# Side-chain swaps in a minibinder against Penaeus collectin-11

The target was collectin-11 isoform X1 from Penaeus.

Target sequence: MNSSRSNLLLFPFLLLIAFRLRRVQGSAETLIEEAMEELNVWLNSDASEKYRHLLSVECPPPYFRVMSECFYVHTNHHLSWTQARTFCQGMAGDLAQPRHLNALLAVVAEKYKSGPSHLWLGASDLETEGTFRWLSGDLVTSGWRENQPDDAEGDEDCLEMWTAKFPSLSDKQCHLNSAFICQCIEYLAIENT

Starting minibinder: MTRSDFRELIEALLDAEGGVAEEALRAVLEQLSDLEDEDESSEDVEESLAEAFFIVLQVLRSR

Computed backbone of the complex, before any changes:
Amino acid sequence: MNSSRSNLLLFPFLLLIAFRLRRVQGSAETLIEEAMEELNVWLNSDASEKYRHLLSVECPPPYFRVMSECFYVHTNHHLSWTQARTFCQGMAGDLAQPRHLNALLAVVAEKYKSGPSHLWLGASDLETEGTFRWLSGDLVTSGWRENQPDDAEGDEDCLEMWTAKFPSLSDKQCHLNSAFICQCIEYLAIENT
Amino acid sequence: MTRSDFRELIEALLDAEGGVAEEALRAVLEQLSDLEDEDESSEDVEESLAEAFFIVLQVLRSR
């Protein structure tokens, strides 16, 4: 009962992890395994309840979860931006418009580190030359690589994530072929009320 | 513990070695610093903490 207050337990748990990592000069692998075990216990406790909505989304296969969203990386065929969008729509989704670009980058950069590193996202300057908008209509305001987007000389440009770089966003001519990230439009929460 | 304490703690947990995931984590920690004046219960603060937490898990699993 006293330990059910979620906001009081997050920081003591993180302090325990930091304490173990700072004081022990032994195997880093062992410390990471211990940290992961304690984090898993915390994730299943009442203390983590206020964060659980961000971790409770269950994605339909083949989608994987990043935060509360579901993504799929297609590496088997490289397609133009428009073709990639059509492919994602055939999977009941669209090209990815991540709410948490940095979290997506962290997952994809590791998960696909031996695969293609340039991936279409769901944004372009097709409506207004030189102005990049997500498919939702919102401006792409953050995450651009240095000196990106480049001067648009009348070419149609589309947004890609370059997973080997940070910041990761760059523009690329929409007709070029690339791997891509789909996002599921429909996904189920584990606790749907 | 404050959001600044959390940021400092996470930076101490991570090596200075530059991977894309670690740079992404630093960017989220800077975002948390920009929200320093907001209440801990605000949705922006909660989302930034959750994102930082998620990336920490990803970094730890990759090591």
């Amino acid at each position: 009962m006293n330990s059910s207050r979620s906001n009081l337990l997050l920081f003591p748990f993180l302090l325990l992890i930091a304490f173990r990592l700072r004081r022990v000069q032994g195997s880093a692998e062992t410390l990471i395994e211990e940290a992961m075990e304690e984090l898993n216990v915390w994730l299943n406790s009442d203390a983590s309840e206020k964060y659980r909505h961000l971790l409770s989304v269950e994605c339909p296969p083949p989608y994987f979860r990043v935060m509360s969203e579901c993504f799929y990386v297609h590496t088997n065929h490289h397609l133009s931006w428009t073709q990639a969008r059509t492919f994602c729509q055939g999977m009941a989704g669209d090209l990815a418009q991540p709410r948490h670009l940095n979290a997506l980058l962290a997952v994809v950069a590791e998960k696909y580190k031996s695969g293609p590193s340039h991936l279409w996202l769901g944004a372009s300057d097709l409506e207004t030359e030189g102005t990049f908008r997500w498919l939702s209509g919102d401006l792409v305001t953050s995450g651009w690589r240095e000196n990106q987007p480049d001067d648009a000389e009348g070419d149609e440009d589309c947004l890609e994530m370059w997973t080997a770089k940070f910041p990761s966003l760059s523009d690329k001519q929409c007709h070029l072929n690339s791997a891509f990230i789909c996002q599921c439009i429909e996904y189920l929460a584990i606790e749907n009320t | 513990m404050t959001r600044s304490d959390f940021r400092e703690l996470i930076e101490a947990l991570l090596d200075a070695e530059g991977g894309v995931a670690e740079e992404a984590l630093r960017a989220v920690l800077e975002q948390l610093s920009d929200l320093e004046d907001e209440d801990e219960s605000s949705e922006d603060v909660e989302e930034s903490l959750a994102e930082a937490f998620f990336i920490v898990l990803q970094v730890l699993r990759s090591r």

All structures and binding effects described here were computed, not measured.

## The first helix and the ends of the third

Round 1 changed binder isoleucine 10 to valine, at a first-helix position with no stable target contact. Predicted binding improved, and the variant became the baseline. Val10 made no stable contact either, but the binder shifted: its Glu47 and Glu51 gained hydrogen bonds to target His100 and the Asn102 backbone, respectively, while its Val20 lost contacts. The benefit was probably indirect.

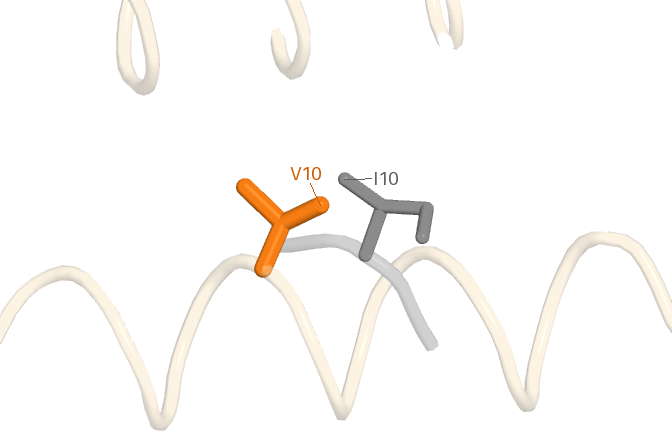
Isoleucine 10 to valine, with the old side chain gray and the new orange; target residues, blue elsewhere, are too distant to appear. Only one of the repeated predictions is pictured each time, with dashes for its possible hydrogen bonds; the text follows the consensus of the predictions, so the two can differ.

Round 2 changed aspartate 5 to phenylalanine and leucine 60 to glutamate. Asp5 had touched target Leu16, and third-helix Leu60 target Ile32 and Met36. The modelled interface deteriorated sharply, and both swaps were dropped. The binder could not be placed reliably. A charge against nonpolar residues may have been costly, though neither swap was tested alone.

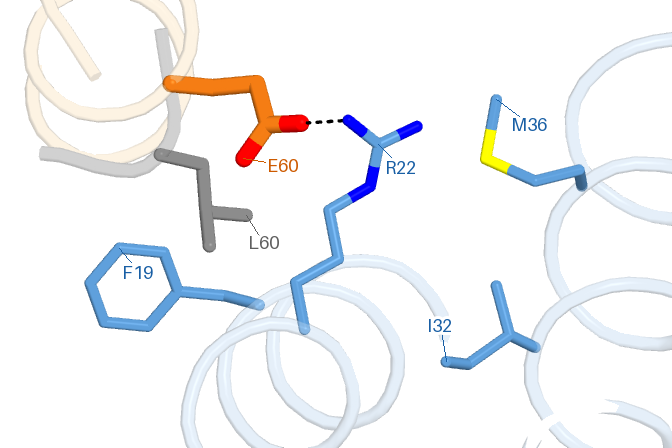
Leucine 60 to glutamate, with target Phe19, Arg22, Ile32 and Met36.

Round 3 changed aspartate 5 to glutamate, beside target Leu16, and glutamate 46 to leucine, where the third helix grazed target Lys50 and Tyr51. The pair was expected to enhance affinity and was retained. Leu46 settled against both residues, while Glu5 only brushed target Leu16. Leucine plausibly suited the aromatic ring and lysine's hydrocarbon stem, but its contribution was not isolated.

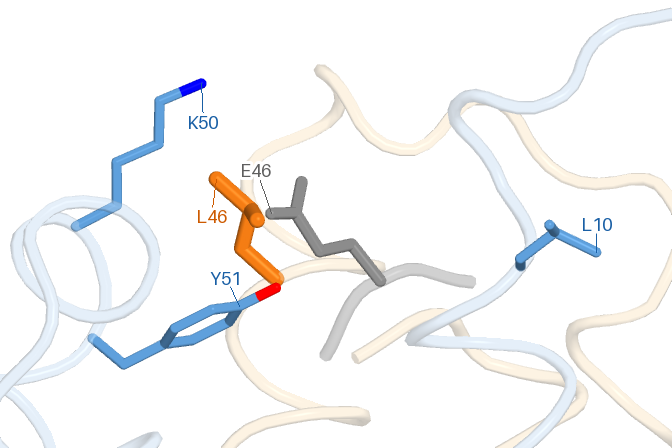
Glutamate 46 to leucine, with target Leu10, Lys50 and Tyr51.

## The third helix and the loop after the first

Round 4 changed glutamine 58 to alanine, where the third helix met target Ala106 and Val107. Predicted binding was greatly reduced, so Gln58 stayed. No dependable complex emerged, perhaps because alanine was too short to reach that target helix.

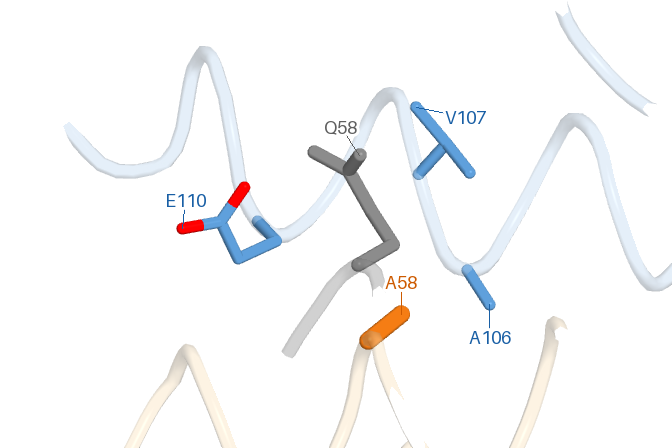
Glutamine 58 to alanine, with target Ala106, Val107 and Glu110.

Round 5 changed serine 62 to alanine; the serine had rested against target Glu110. The swap was predicted to weaken binding severely and was discarded. The binder's placement became uncertain. Since only a hydroxyl was removed, a polar partner for the target carboxylate may have mattered.

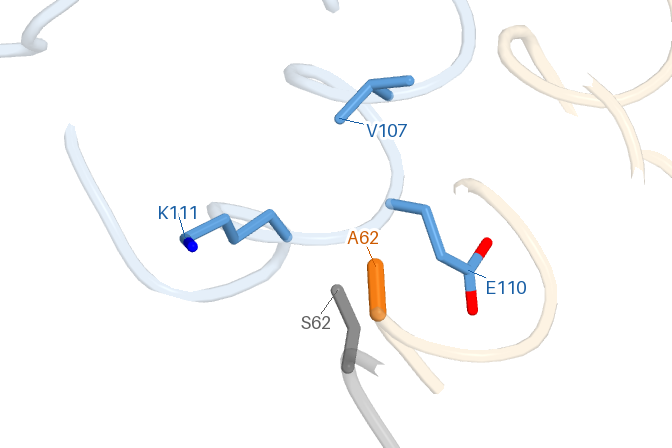
Serine 62 to alanine, with target Val107, Glu110 and Lys111.

Round 6 changed glutamate 17 to phenylalanine, at a loop position that skimmed target Ile32. The modelled interface deteriorated badly, leaving the baseline as it was. No convincing arrangement was found, and the marginal original contact did not explain why.

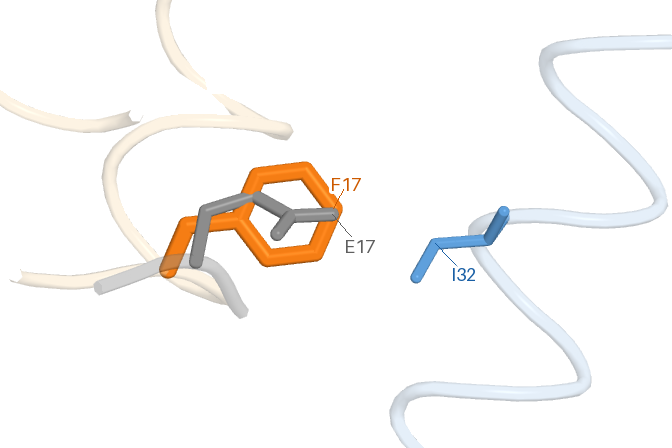
Glutamate 17 to phenylalanine, overlaid on the earlier pose beside target Ile32.

Round 7 changed isoleucine 55 to valine, opposite target Asn102, Ala103 and Ala106. This was expected to reduce affinity greatly, and Ile55 was kept. The binding geometry became unclear, suggesting that these small target residues required isoleucine's extra reach.

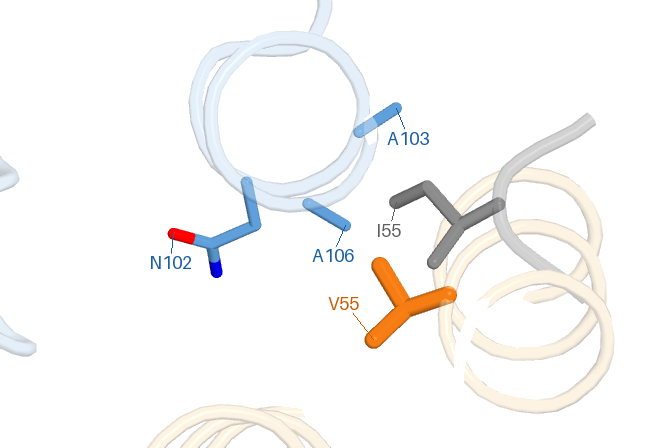
Isoleucine 55 to valine, with target Asn102, Ala103 and Ala106.

## The helical faces around target Phe166 and Arg99

Round 8 changed alanine 27 to leucine and leucine 60 to tyrosine. Second-helix Ala27 had contacted target Phe166, and Leu60 target Met36. Predicted binding fell steeply, and neither swap was kept. The binder had no well-defined position; either larger side chain could have crowded the interface.

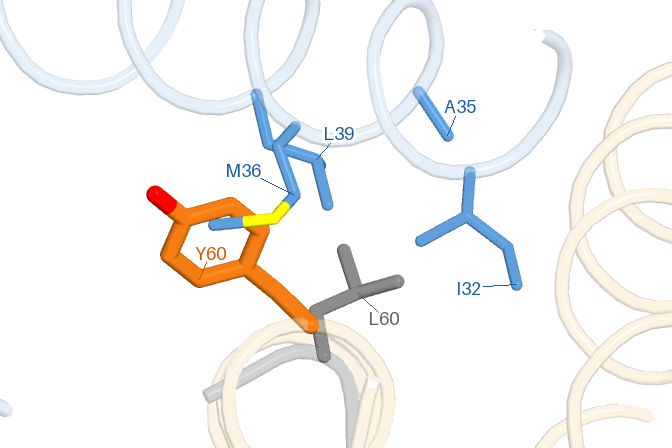
Leucine 60 to tyrosine, overlaid on the earlier pose with target Ile32, Ala35, Met36 and Leu39.

Round 9 changed glutamate 11 to tyrosine and glutamate 47 to tryptophan. Glu11 had no lasting target contact, whereas Glu47 touched target Leu54 and His100 and formed a salt bridge with Arg99. The pair was predicted to weaken binding and was set aside. In a different binding arrangement, Trp47 met target Leu54, Met67 and His100, while Tyr11 remained unengaged. The new packing may not have compensated for the lost charge pair.

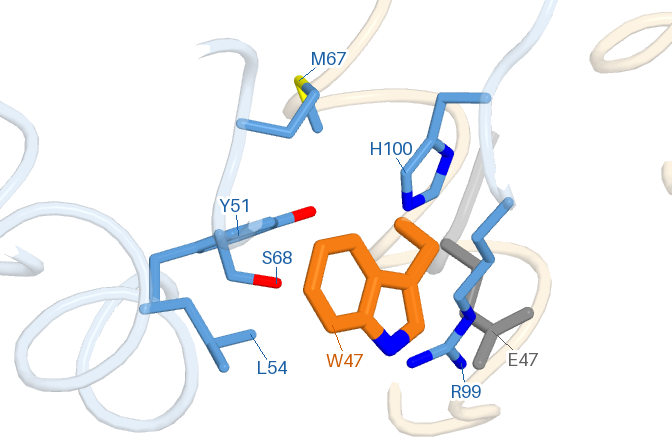
Glutamate 47 to tryptophan, with target residues including Leu54, Met67, Arg99 and His100.

Round 10 changed alanine 24 to isoleucine, at a second-helix position touching only target Phe166. The modelled interface improved greatly, giving a new baseline. Ile24 reached target Leu105 and Ala106 as well as Phe166. The binder shifted, bringing its Val20 against target Leu105 and Lys165 but costing its Glu51 the hydrogen bonds to the target backbone. Filling this nonpolar patch apparently outweighed that loss.

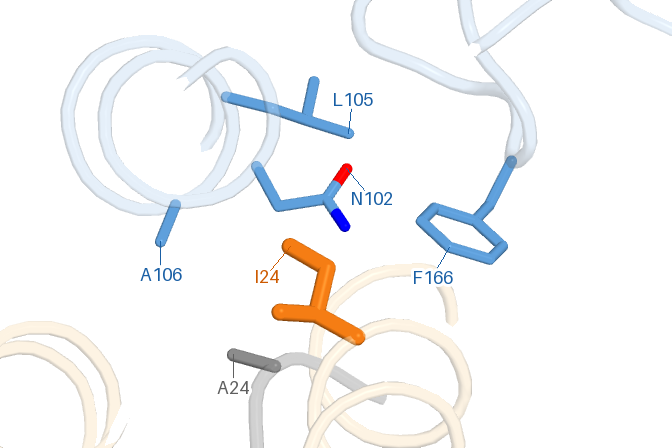
Alanine 24 to isoleucine, with target Asn102, Leu105, Ala106 and Phe166.

## The third helix near target Glu110 and Leu39

Round 11 changed valine 59 to isoleucine and serine 62 to arginine. Only the serine had a steady target partner, Glu110. Predicted binding improved, and both swaps were carried forward. Arg62 formed a salt bridge with that glutamate, consistent with a preference for a polar partner, while Ile59 stayed out of contact. Binder Glu40 also paired with target Lys50, although binder Glu5 approached the like-charged target Glu38. The new bridges were a plausible cause, but the swaps were not separated.

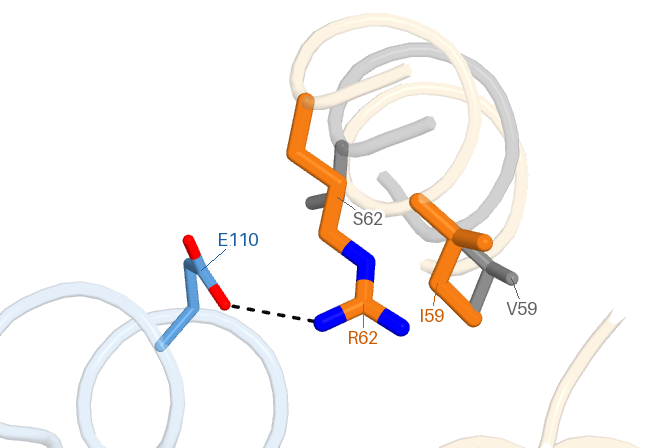
Serine 62 to arginine and valine 59 to isoleucine, with target Glu110.

Round 12 changed leucine 49 to valine and leucine 57 to aspartate. Leu49 had lain against target Tyr51, and Leu57 against target Leu39 and Leu43. The combination was expected to reduce affinity and was not adopted. Neither new residue held a target contact, and the bridge to target Lys50 disappeared. Lost hydrophobic packing at either position could have been responsible.

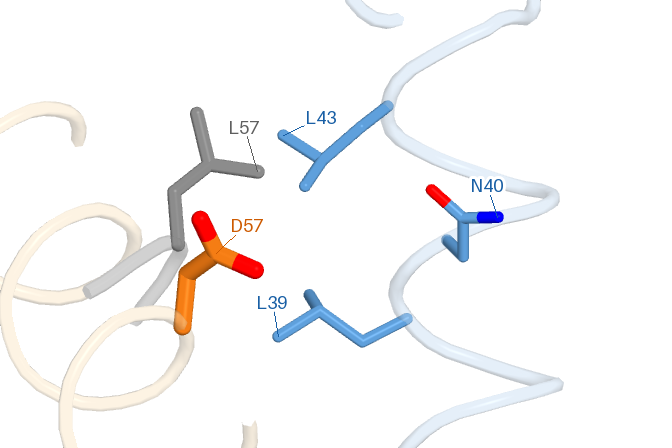
Leucine 57 to aspartate, with target Leu39, Asn40 and Leu43.

## The Arg99 contact and surrounding surfaces

Round 13 changed glutamate 47 to isoleucine and isoleucine 55 to glutamate. Glu47 had engaged target Leu54, Arg99 and His100, and Ile55 target Asn102 and Ala103. The modelled interface deteriorated severely, so the baseline stood. No reliable contacts could be assigned. Removing a salt bridge and placing charge at a packed site were both possible causes.

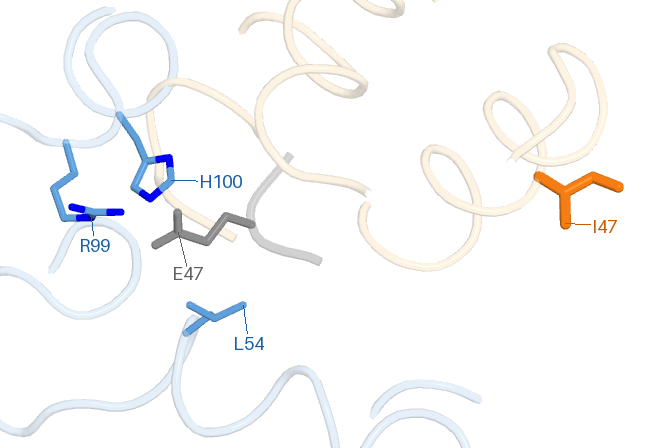
Glutamate 47 to isoleucine, overlaid on the earlier pose with target Leu54, Arg99 and His100.

Round 14 changed valine 20 to leucine and glutamate 47 to aspartate. Val20 had nestled against target Leu105, Ala164 and Lys165, while Glu47 paired with target Arg99. Predicted binding was greatly reduced, and both swaps were discarded. The complex could not be modelled with confidence. Each swap preserved chemical character, pointing to side-chain length or shape.

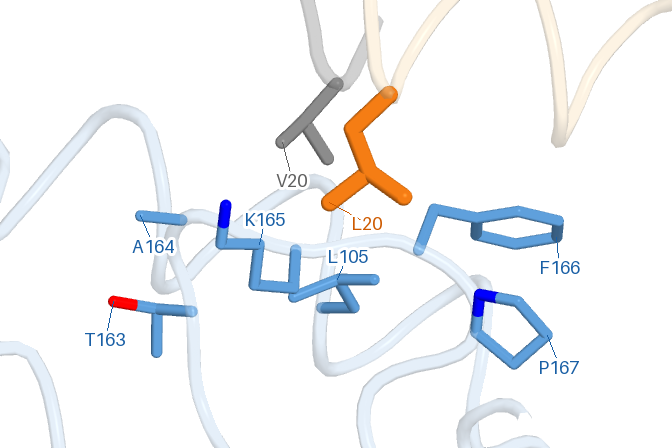
Valine 20 to leucine, overlaid on the earlier pose with target residues including Leu105, Ala164 and Lys165.

Round 15 changed glutamate 47 to aspartate, again at target Arg99, and leucine 57 to aspartate, against target Leu39 and Leu43. The pair was predicted to weaken binding and was dropped. In a shifted pose, Asp47 kept the salt bridge and hydrogen-bonded to target His100 but lost Leu54. Asp57 held no contact, and the bridge to target Lys50 again vanished. Losing Leu57 was the likely common factor with round 12. Because Asp47 permitted a defined complex here, Leu20 probably contributed to the larger loss in round 14.

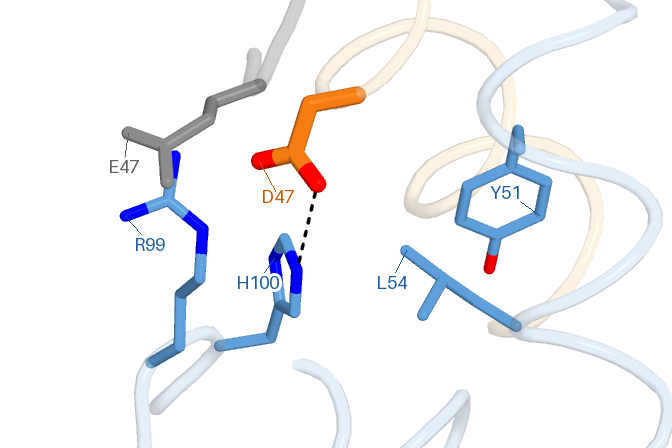
Glutamate 47 to aspartate, with target Tyr51, Leu54, Arg99 and His100.

Round 16 changed serine 41 to glutamate, at a loop position without stable target contact, and glutamine 58 to valine, against target Val107. The swaps were expected to reduce affinity greatly, and neither was retained. Val58 touched target Ala106 and Val107, and Glu41 grazed target Lys50, but the binder shifted and its Glu40 lost packing against that lysine. Together with round 4, this suggested that glutamine's length or polarity mattered, though Glu41 may have contributed.

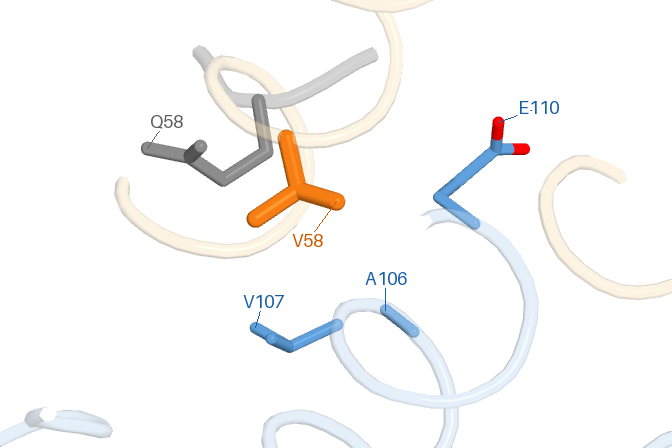
Glutamine 58 to valine, with the old binder overlaid on the new pose beside target Ala106, Val107 and Glu110.

## The whole interface

The best design came from round 11, and its predicted binding was greatly improved over the start, with a confidently modelled interface. It carried Glu5, Val10, Ile24, Leu46, Ile59 and Arg62.

Final minibinder: MTRSEFRELVEALLDAEGGVAEEILRAVLEQLSDLEDEDESSEDVLESLAEAFFIVLQILRRR

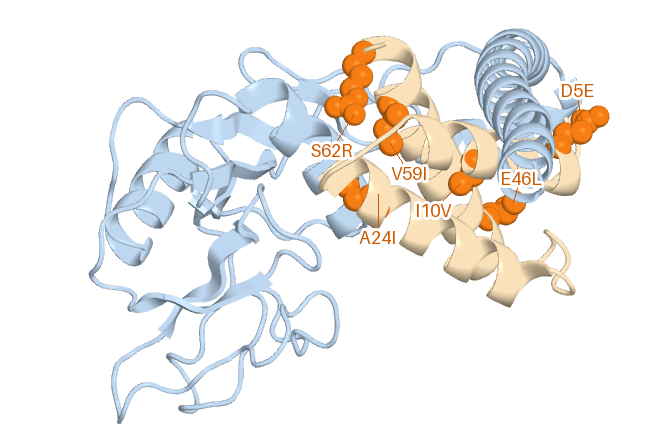
The final complex, with the target pale blue, the binder pale orange and side chains differing from the start as orange spheres.

The predictions favored closely fitted nonpolar side chains on the binder's second and third helices. The clearest case was isoleucine at position 24, against target Leu105, Ala106 and Phe166; isoleucine was also preferred to valine at 55. Paired swaps gave weaker support to valine at 20, alanine at 27 and leucines at 46, 49, 57 and 60. Binder Phe53 and Phe54 supplied aromatic packing but were never varied.

Among polar binder positions, the predictions favored glutamine at 58, glutamate at 47 facing target Arg99, and a hydrogen-bond donor at 62, where arginine complemented target Glu110. They argued against shortening positions 55 and 58 and, less directly, against acids at 55, 57 or 60 and added bulk at 20, 27 or 60.